Q: What is the target, and where is the binder meant to sit?

A: It is a DUF971 domain-containing protein from Myxococcota, possibly just one domain of it. The site consists mainly of strands and their adjoining loops.

Q: Here is the target: MSETIQPVEIHAPQGAQRLEIVWEDGVRAGYSHRVLRGFCPCAKCQGHQGPIQWLEYIEAYPPEKLLIDEIFEVGSYAIGFKFSDGHSTGIYRYGLLRALTGLEGRSFEQLRTVSFER

And here is the starting nanobody: QVQLVESGGGSVQAGGSLRLSCAASGSISSFKAMAWFRQAPGKGREGVAVILSVKIYADAVKGRFTISQDNAKNTLYLQMNSLKPEDTAMYYCAATNSGRIRLDGEYDEPDYYWGQGTQVTVSS

Here is the predicted structure of the unmutated complex.
Amino acid sequence: MSETIQPVEIHAPQGAQRLEIVWEDGVRAGYSHRVLRGFCPCAKCQGHQGPIQWLEYIEAYPPEKLLIDEIFEVGSYAIGFKFSDGHSTGIYRYGLLRALTGLEGRSFEQLRTVSFER
Amino acid sequence: QVQLVESGGGSVQAGGSLRLSCAASGSISSFKAMAWFRQAPGKGREGVAVILSVKIYADAVKGRFTISQDNAKNTLYLQMNSLKPEDTAMYYCAATNSGRIRLDGEYDEPDYYWGQGTQVTVSS
Repeated sequence: MSETIQPVEIHAPQGAQRLEIVWEDGVRAGYSHRVLRGFCPCAKCQGHQGPIQWLEYIEAYPPEKLLIDEIFEVGSYAIGFKFSDGHSTGIYRYGLLRALTGLEGRSFEQLRTVSFER
Repeated sequence: QVQLVESGGGSVQAGGSLRLSCAASGSISSFKAMAWFRQAPGKGREGVAVILSVKIYADAVKGRFTISQDNAKNTLYLQMNSLKPEDTAMYYCAATNSGRIRLDGEYDEPDYYWGQGTQVTVSS
């Protein structure tokens, strides 16, 4: 029995400013590139301790700095992205990706109030 | 080394279907990922679909194309339904051990083994 819901499909439109994940439980969810970049879990973005929080400086990014240029798997437990701002150090465990469901379309004020476990 | 040979291309009217096949000389299960790319005249090469532990699709083909592989037959497939004239392109099978999947239309030759391509032409 799996303890972590896994993705089965990713739809990653170039230039659409979002990607879509189909999860193994049938959930189909959209994720804006800005939300993904703004909750980057890497140590450069978040430090080594504490929850994963919204990176406020991402609010000022123009869309062309938020494109996803590459997707890569990390082991069997996570996905990484290379963003068009050159950032590629975030390792998004499947639990984190799933927890980001529902944040597409939230205001920056709302995003500043949420956080996620490492 | 490994050789990849595509087949199943051809001409079809809009709304039609084609199934592309890619036969490999080595075991396809040994690669981190297998993929289909396409290149239309005057455009850069773009990723269409990639299969690894997940399937990754370009937005332009969402809901219309399905990538799959049959390890027993050592073959990668692309089922293309509801074809549109803008799907007209040379389609390439590719394989990589890198696990990094580019989405920006650029491809670094050392990261992938490539087939020779099969032409798909969709008329209106």

How do they meet, numbering each chain sequentially?

A: All structures and binding effects here are computed, not measured. The binder's CDR2 pairs backbone to backbone with target Val8, Ile10 and Ala12, and its CDR3 does likewise with target Asp69 and Ile71. Each mutant is made from the best design so far, the template, and compared with it.

Q: Is Arg100 to Ile with Asp104 to Trp worth pursuing?

A: No, it is predicted to bind far worse. Binder Arg100 forms a salt bridge with target Glu70 and rests against Phe72, while binder Asp104 only grazes the target. Losing the bridge may matter, but the mutant has no reliable pose to inspect.

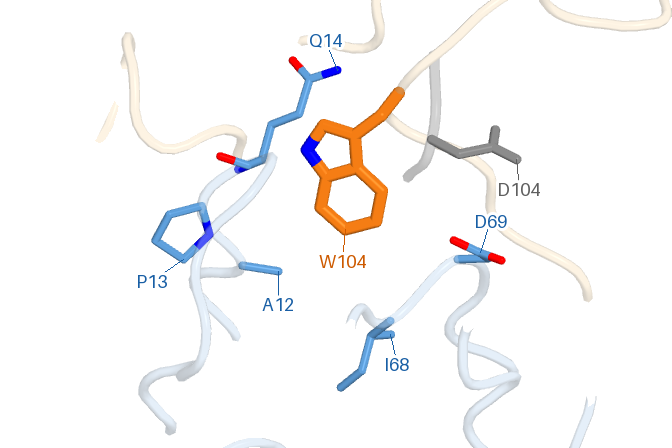
Asp104 to Trp near target Gln14 and Asp69, with the old side chain gray, the new one orange and target residues blue. Only one of the repeated predictions is pictured each time, with dashes for its possible hydrogen bonds; the discussion ignores those that don't recur across predictions.

Q: Do Val54 to Phe, Gly99 to Ala and Asp104 to Gln favour binding or disfavour it?

A: They strongly favour it in the predictions, and this mutant becomes the template. Phe54 keeps valine's contacts with target Pro7, Val8 and Ile10 and also reaches Glu73 and Ile79. Gln104 hydrogen-bonds to the target's Ile68 backbone and removes a negative charge beside Asp69. Ala99 makes little contact. Fuller hydrophobic packing and less repulsion could both contribute.

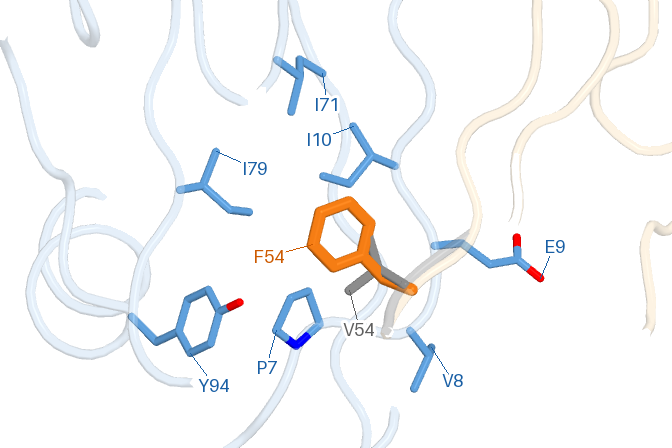
Val54 to Phe among target Pro7, Val8, Ile10 and Ile79.

Q: Are Phe54 to Gly, Lys55 to Leu and Ala99 to Pro a gain-of-affinity combination?

A: No, predicted affinity falls sharply. Leu55 lies along target residues 7 to 10, and Pro99 makes a backbone hydrogen bond with target Glu73, but Gly54 holds no lasting contact. Binder Tyr57 also cedes its backbone bond with target Ile10 to binder Ile56, suggesting that CDR2 slips.

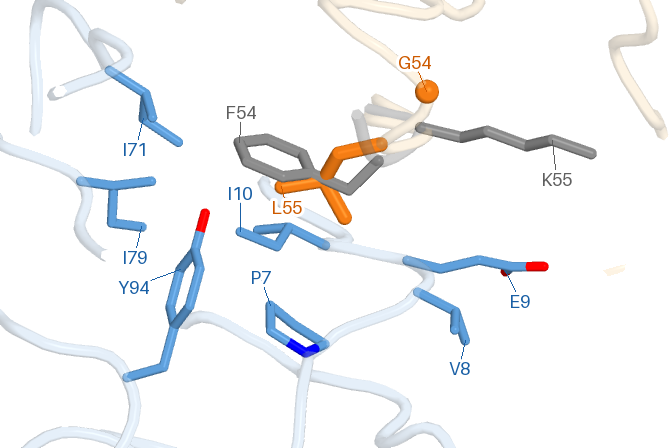
Lys55 to Leu and Phe54 to Gly beside target Pro7, Val8, Glu9 and Ile10.

Q: How do Ser53 to His and Leu103 to Met affect affinity?

A: Computed affinity decreases. His53 keeps serine's hydrogen bond to target Glu73 and adds contact with Ser76. Met103 keeps leucine's backbone bond to target Asp69 and touches more of its surroundings. These contacts don't explain the loss.

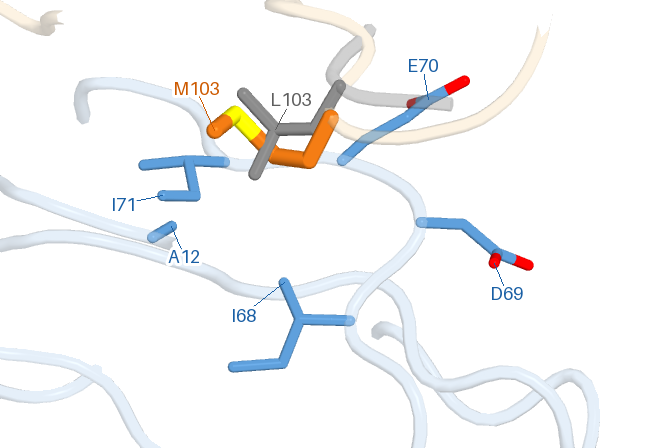
Leu103 to Met near target Ala12, Ile68, Asp69 and Ile71.

Q: Is binding preserved, improved or reduced after Phe54 to Tyr and Leu103 to Ile?

A: Reduced, as modelled. Ile103 keeps the backbone bond to target Asp69 and adds one to Gln14, but Tyr54 loses the ring's contacts with target Glu73 and Ile79. Its hydroxyl may suit this largely nonpolar patch poorly.

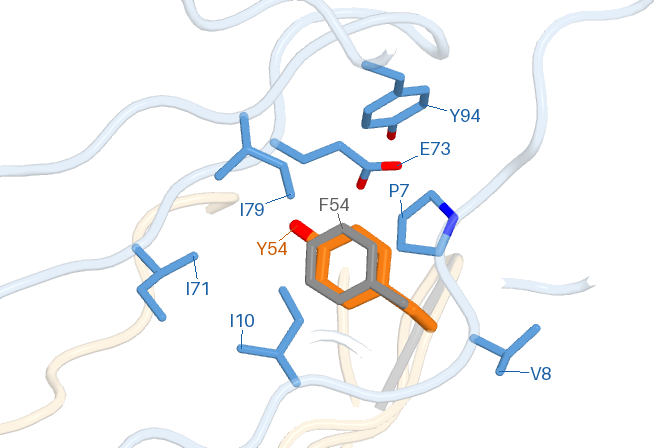
Phe54 to Tyr with target Pro7, Ile10, Glu73 and Ile79.

Q: Is the mutant with Tyr57 to Lys and Ile101 to Tyr worth taking further?

A: No, expected binding is much weaker, and its placement is uncertain. The template's Tyr57 lies against target Glu9 and His11, while its Ile101 pairs with the backbone of target Ile71. The substitutions could disturb either paired stretch.

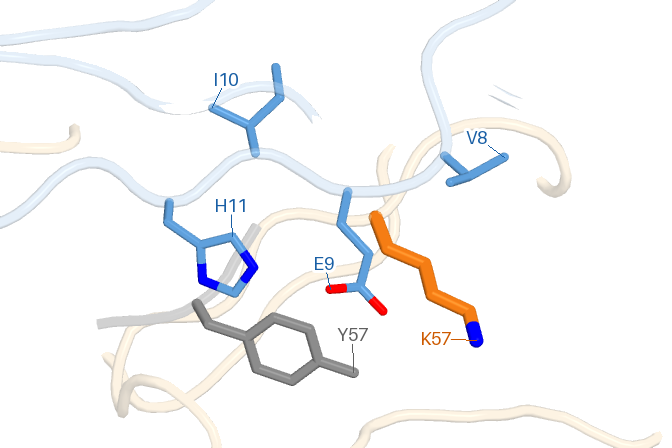
Tyr57 to Lys, overlaid on the template's pose, beside target Glu9, Ile10 and His11.

Q: Does Tyr57 to Ala with Asp59 to His help binding or hinder it?

A: It is predicted to hinder it greatly, with no dependable pose. Alanine removes the ring that meets target Glu9 and His11, and histidine replaces a residue touching target Pro13. Both mutants lacking Tyr57 fare badly, which suggests the ring matters, though neither isolates it.

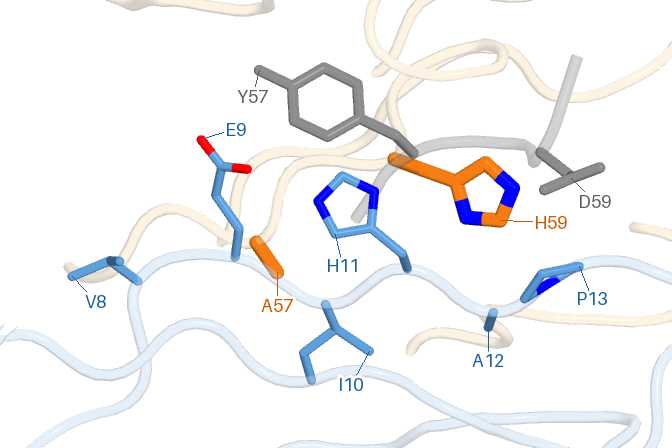
Tyr57 to Ala and Asp59 to His, overlaid on the template's pose, along target Val8 to Pro13.

Q: Do Arg100 to Gln and Gly105 to Val bring a gain in affinity?

A: No, a large predicted loss. Gln100 still touches target Phe72 but, being neutral, cannot form the salt bridge with Glu70. Val105 loses glycine's faint contact with target Gln14. The missing charge is a plausible cause, though valine could also constrain the loop.

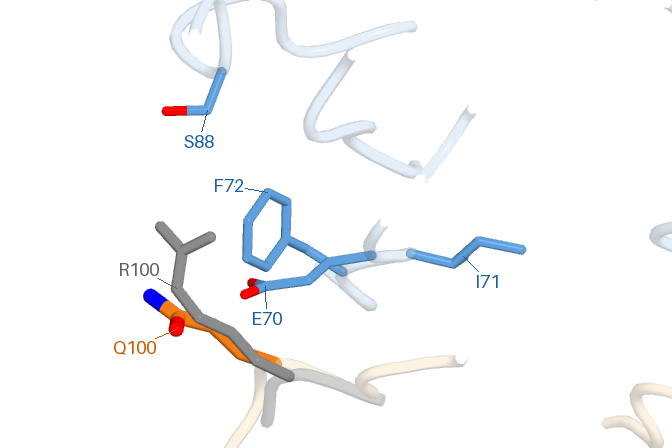
Arg100 to Gln beside target Glu70 and Phe72.

Q: What is the effect of Leu52 to Lys, Phe54 to Leu and Arg100 to Leu?

A: Modelled affinity drops steeply, and no trustworthy arrangement emerges. The original residues pack against target Glu73, cover the Ile10 patch and pair with Glu70, respectively, so the blame can't be apportioned.

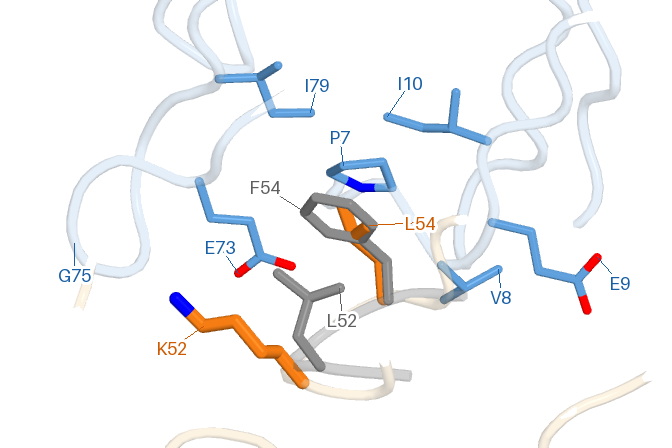
Phe54 to Leu and Leu52 to Lys near target Ile10, Glu73 and Ile79.

Q: Does binding hold, rise or fall with Leu52 to His and Leu103 to Tyr?

A: It is predicted to fall a long way. Binder Leu52 touches target Glu73, and binder Leu103 sits against target Asp69 and Ile71. Rings may fit poorly there, but the pose is too uncertain to tell.

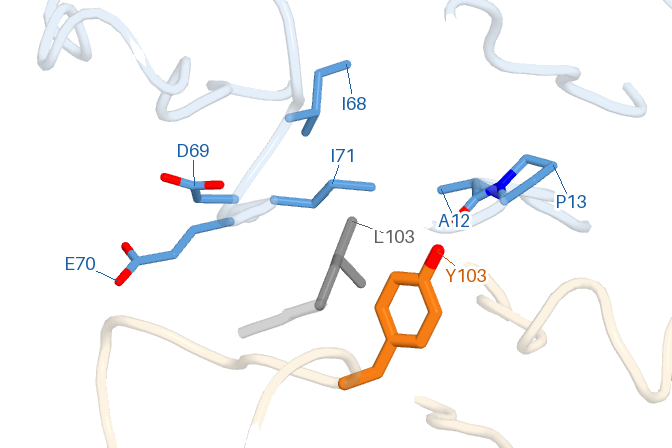
Leu103 to Tyr, overlaid on the template's pose, near target Ile68, Asp69 and Ile71.

Q: Is Ala58 to Met with Glu109 to Asp worth pursuing?

A: Yes, it is predicted to bind far better and becomes the template. In CDR2, Met58 brushes target Ala12 and Pro13, where alanine has no stable contact. Binder position 109, in CDR3, has none with either residue. So small a change in contacts leaves the size of the gain unexplained.

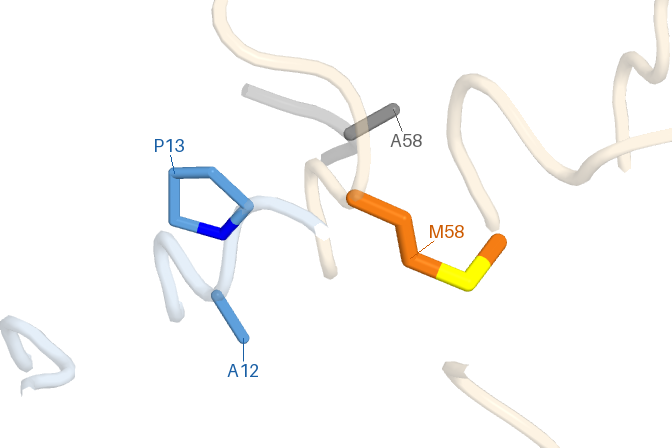
Ala58 to Met beside target Ala12 and Pro13.

Q: Do Ile56 to Met and Ile101 to His favour binding or disfavour it?

A: They disfavour it, by prediction. Met56 packs more fully against target Ile10 and Ile71, and His101 keeps the backbone bond to the latter. However, binder Tyr57 loses its backbone bonds to target Ile10 and Ala12 and its contact with His11, which may outweigh contacts gained elsewhere.

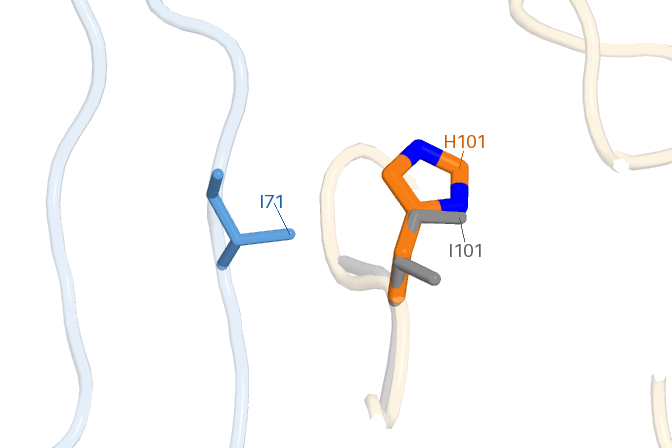
Ile101 to His beside target Ile71.

Q: Are Ile101 to Val and Glu106 to Asp a gain-of-affinity pair?

A: Yes, computed affinity improves, and both enter the template. Val101 keeps the backbone bond to target Ile71, while binder position 106 still makes no lasting contact. Hydrogen bonds appear from binder Asp59 and Ala99 to the backbones of target Gln14 and Glu73. These also appear in the previous mutant, so they may pay off only while Tyr57 stays paired.

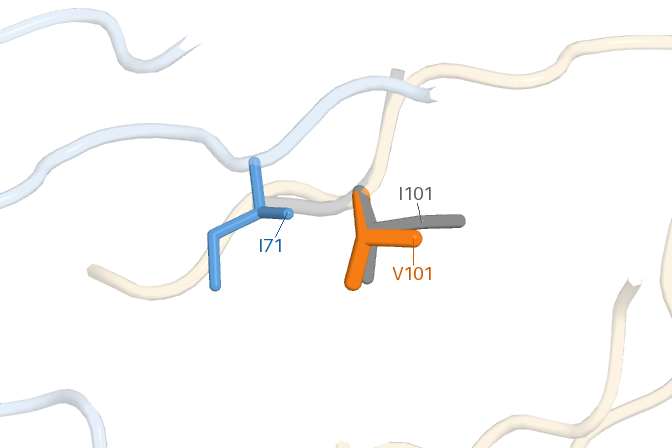
Ile101 to Val beside target Ile71.

Q: How does affinity respond to Ser53 to Ala with Phe54 to Leu?

A: It decreases greatly in the predictions. Leu54 touches the same residues as phenylalanine, but Ala53 has no hydroxyl and bonds to target Glu73 only through its backbone. Binder Lys32 loses its salt bridge to that glutamate, and binder Asp59 lets go of target Gln14. A weakened polar network may be responsible.

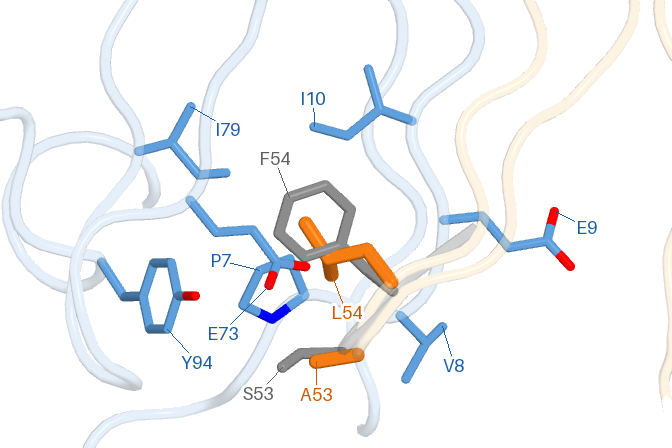
Phe54 to Leu and Ser53 to Ala near target Ile10, Glu73 and Ile79.

Q: Is binding preserved, improved or reduced after Ser53 to Thr, Phe54 to Val and Val101 to Ala?

A: Much reduced, as modelled. Thr53 still hydrogen-bonds to target Glu73, and Ala101 keeps its backbone pairing, but Val54 falls short of target Ile79. The same binder Lys32 and Asp59 contacts vanish again, so both packing and polar losses may count.

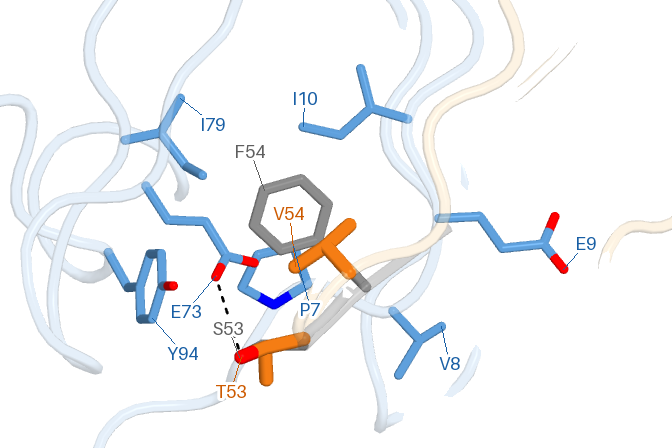
Phe54 to Val and Ser53 to Thr near target Ile10, Glu73 and Ile79.

Q: Which design comes out best overall?

A: The one carrying Val54 to Phe, Ala58 to Met, Gly99 to Ala, Ile101 to Val, Asp104 to Gln, Glu106 to Asp and Glu109 to Asp. It is predicted to bind far better than the start, with a confidently modelled interface.

Its sequence is: QVQLVESGGGSVQAGGSLRLSCAASGSISSFKAMAWFRQAPGKGREGVAVILSFKIYMDAVKGRFTISQDNAKNTLYLQMNSLKPEDTAMYYCAATNSARVRLQGDYDDPDYYWGQGTQVTVSS

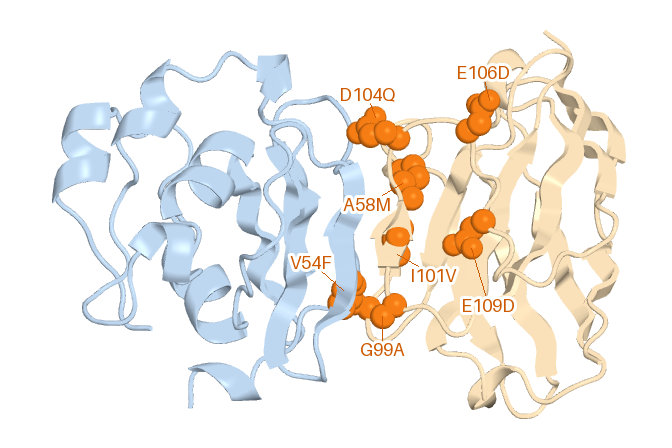
The final complex, with the target pale blue, the binder pale orange and side chains that differ from the start as orange spheres.

Q: What does this target want from a binder?

A: The predictions favour backbone pairing on two fronts: binder Lys55 and Tyr57 with target Val8, Ile10 and Ala12, and binder Ala99, Val101 and Leu103 with target Glu73, Ile71 and Asp69.

Side-chain preferences are inferences, since no substitution appears alone. For packing, the favoured binder has Phe54 reaching target Ile79, Tyr57 against target His11, Met58 by the target's Gln14 loop, and aliphatic residues at its own positions 101 and 103. It meets the target's acids with Arg100 for Glu70, and Ser53 and Lys32 for Glu73, while placing neutral Gln104 beside target Asp69.

The predictions discourage shrinking or hydroxylating binder Phe54, replacing Ser53 or Tyr57, neutralising Arg100, and adding contacts at the expense of backbone pairing.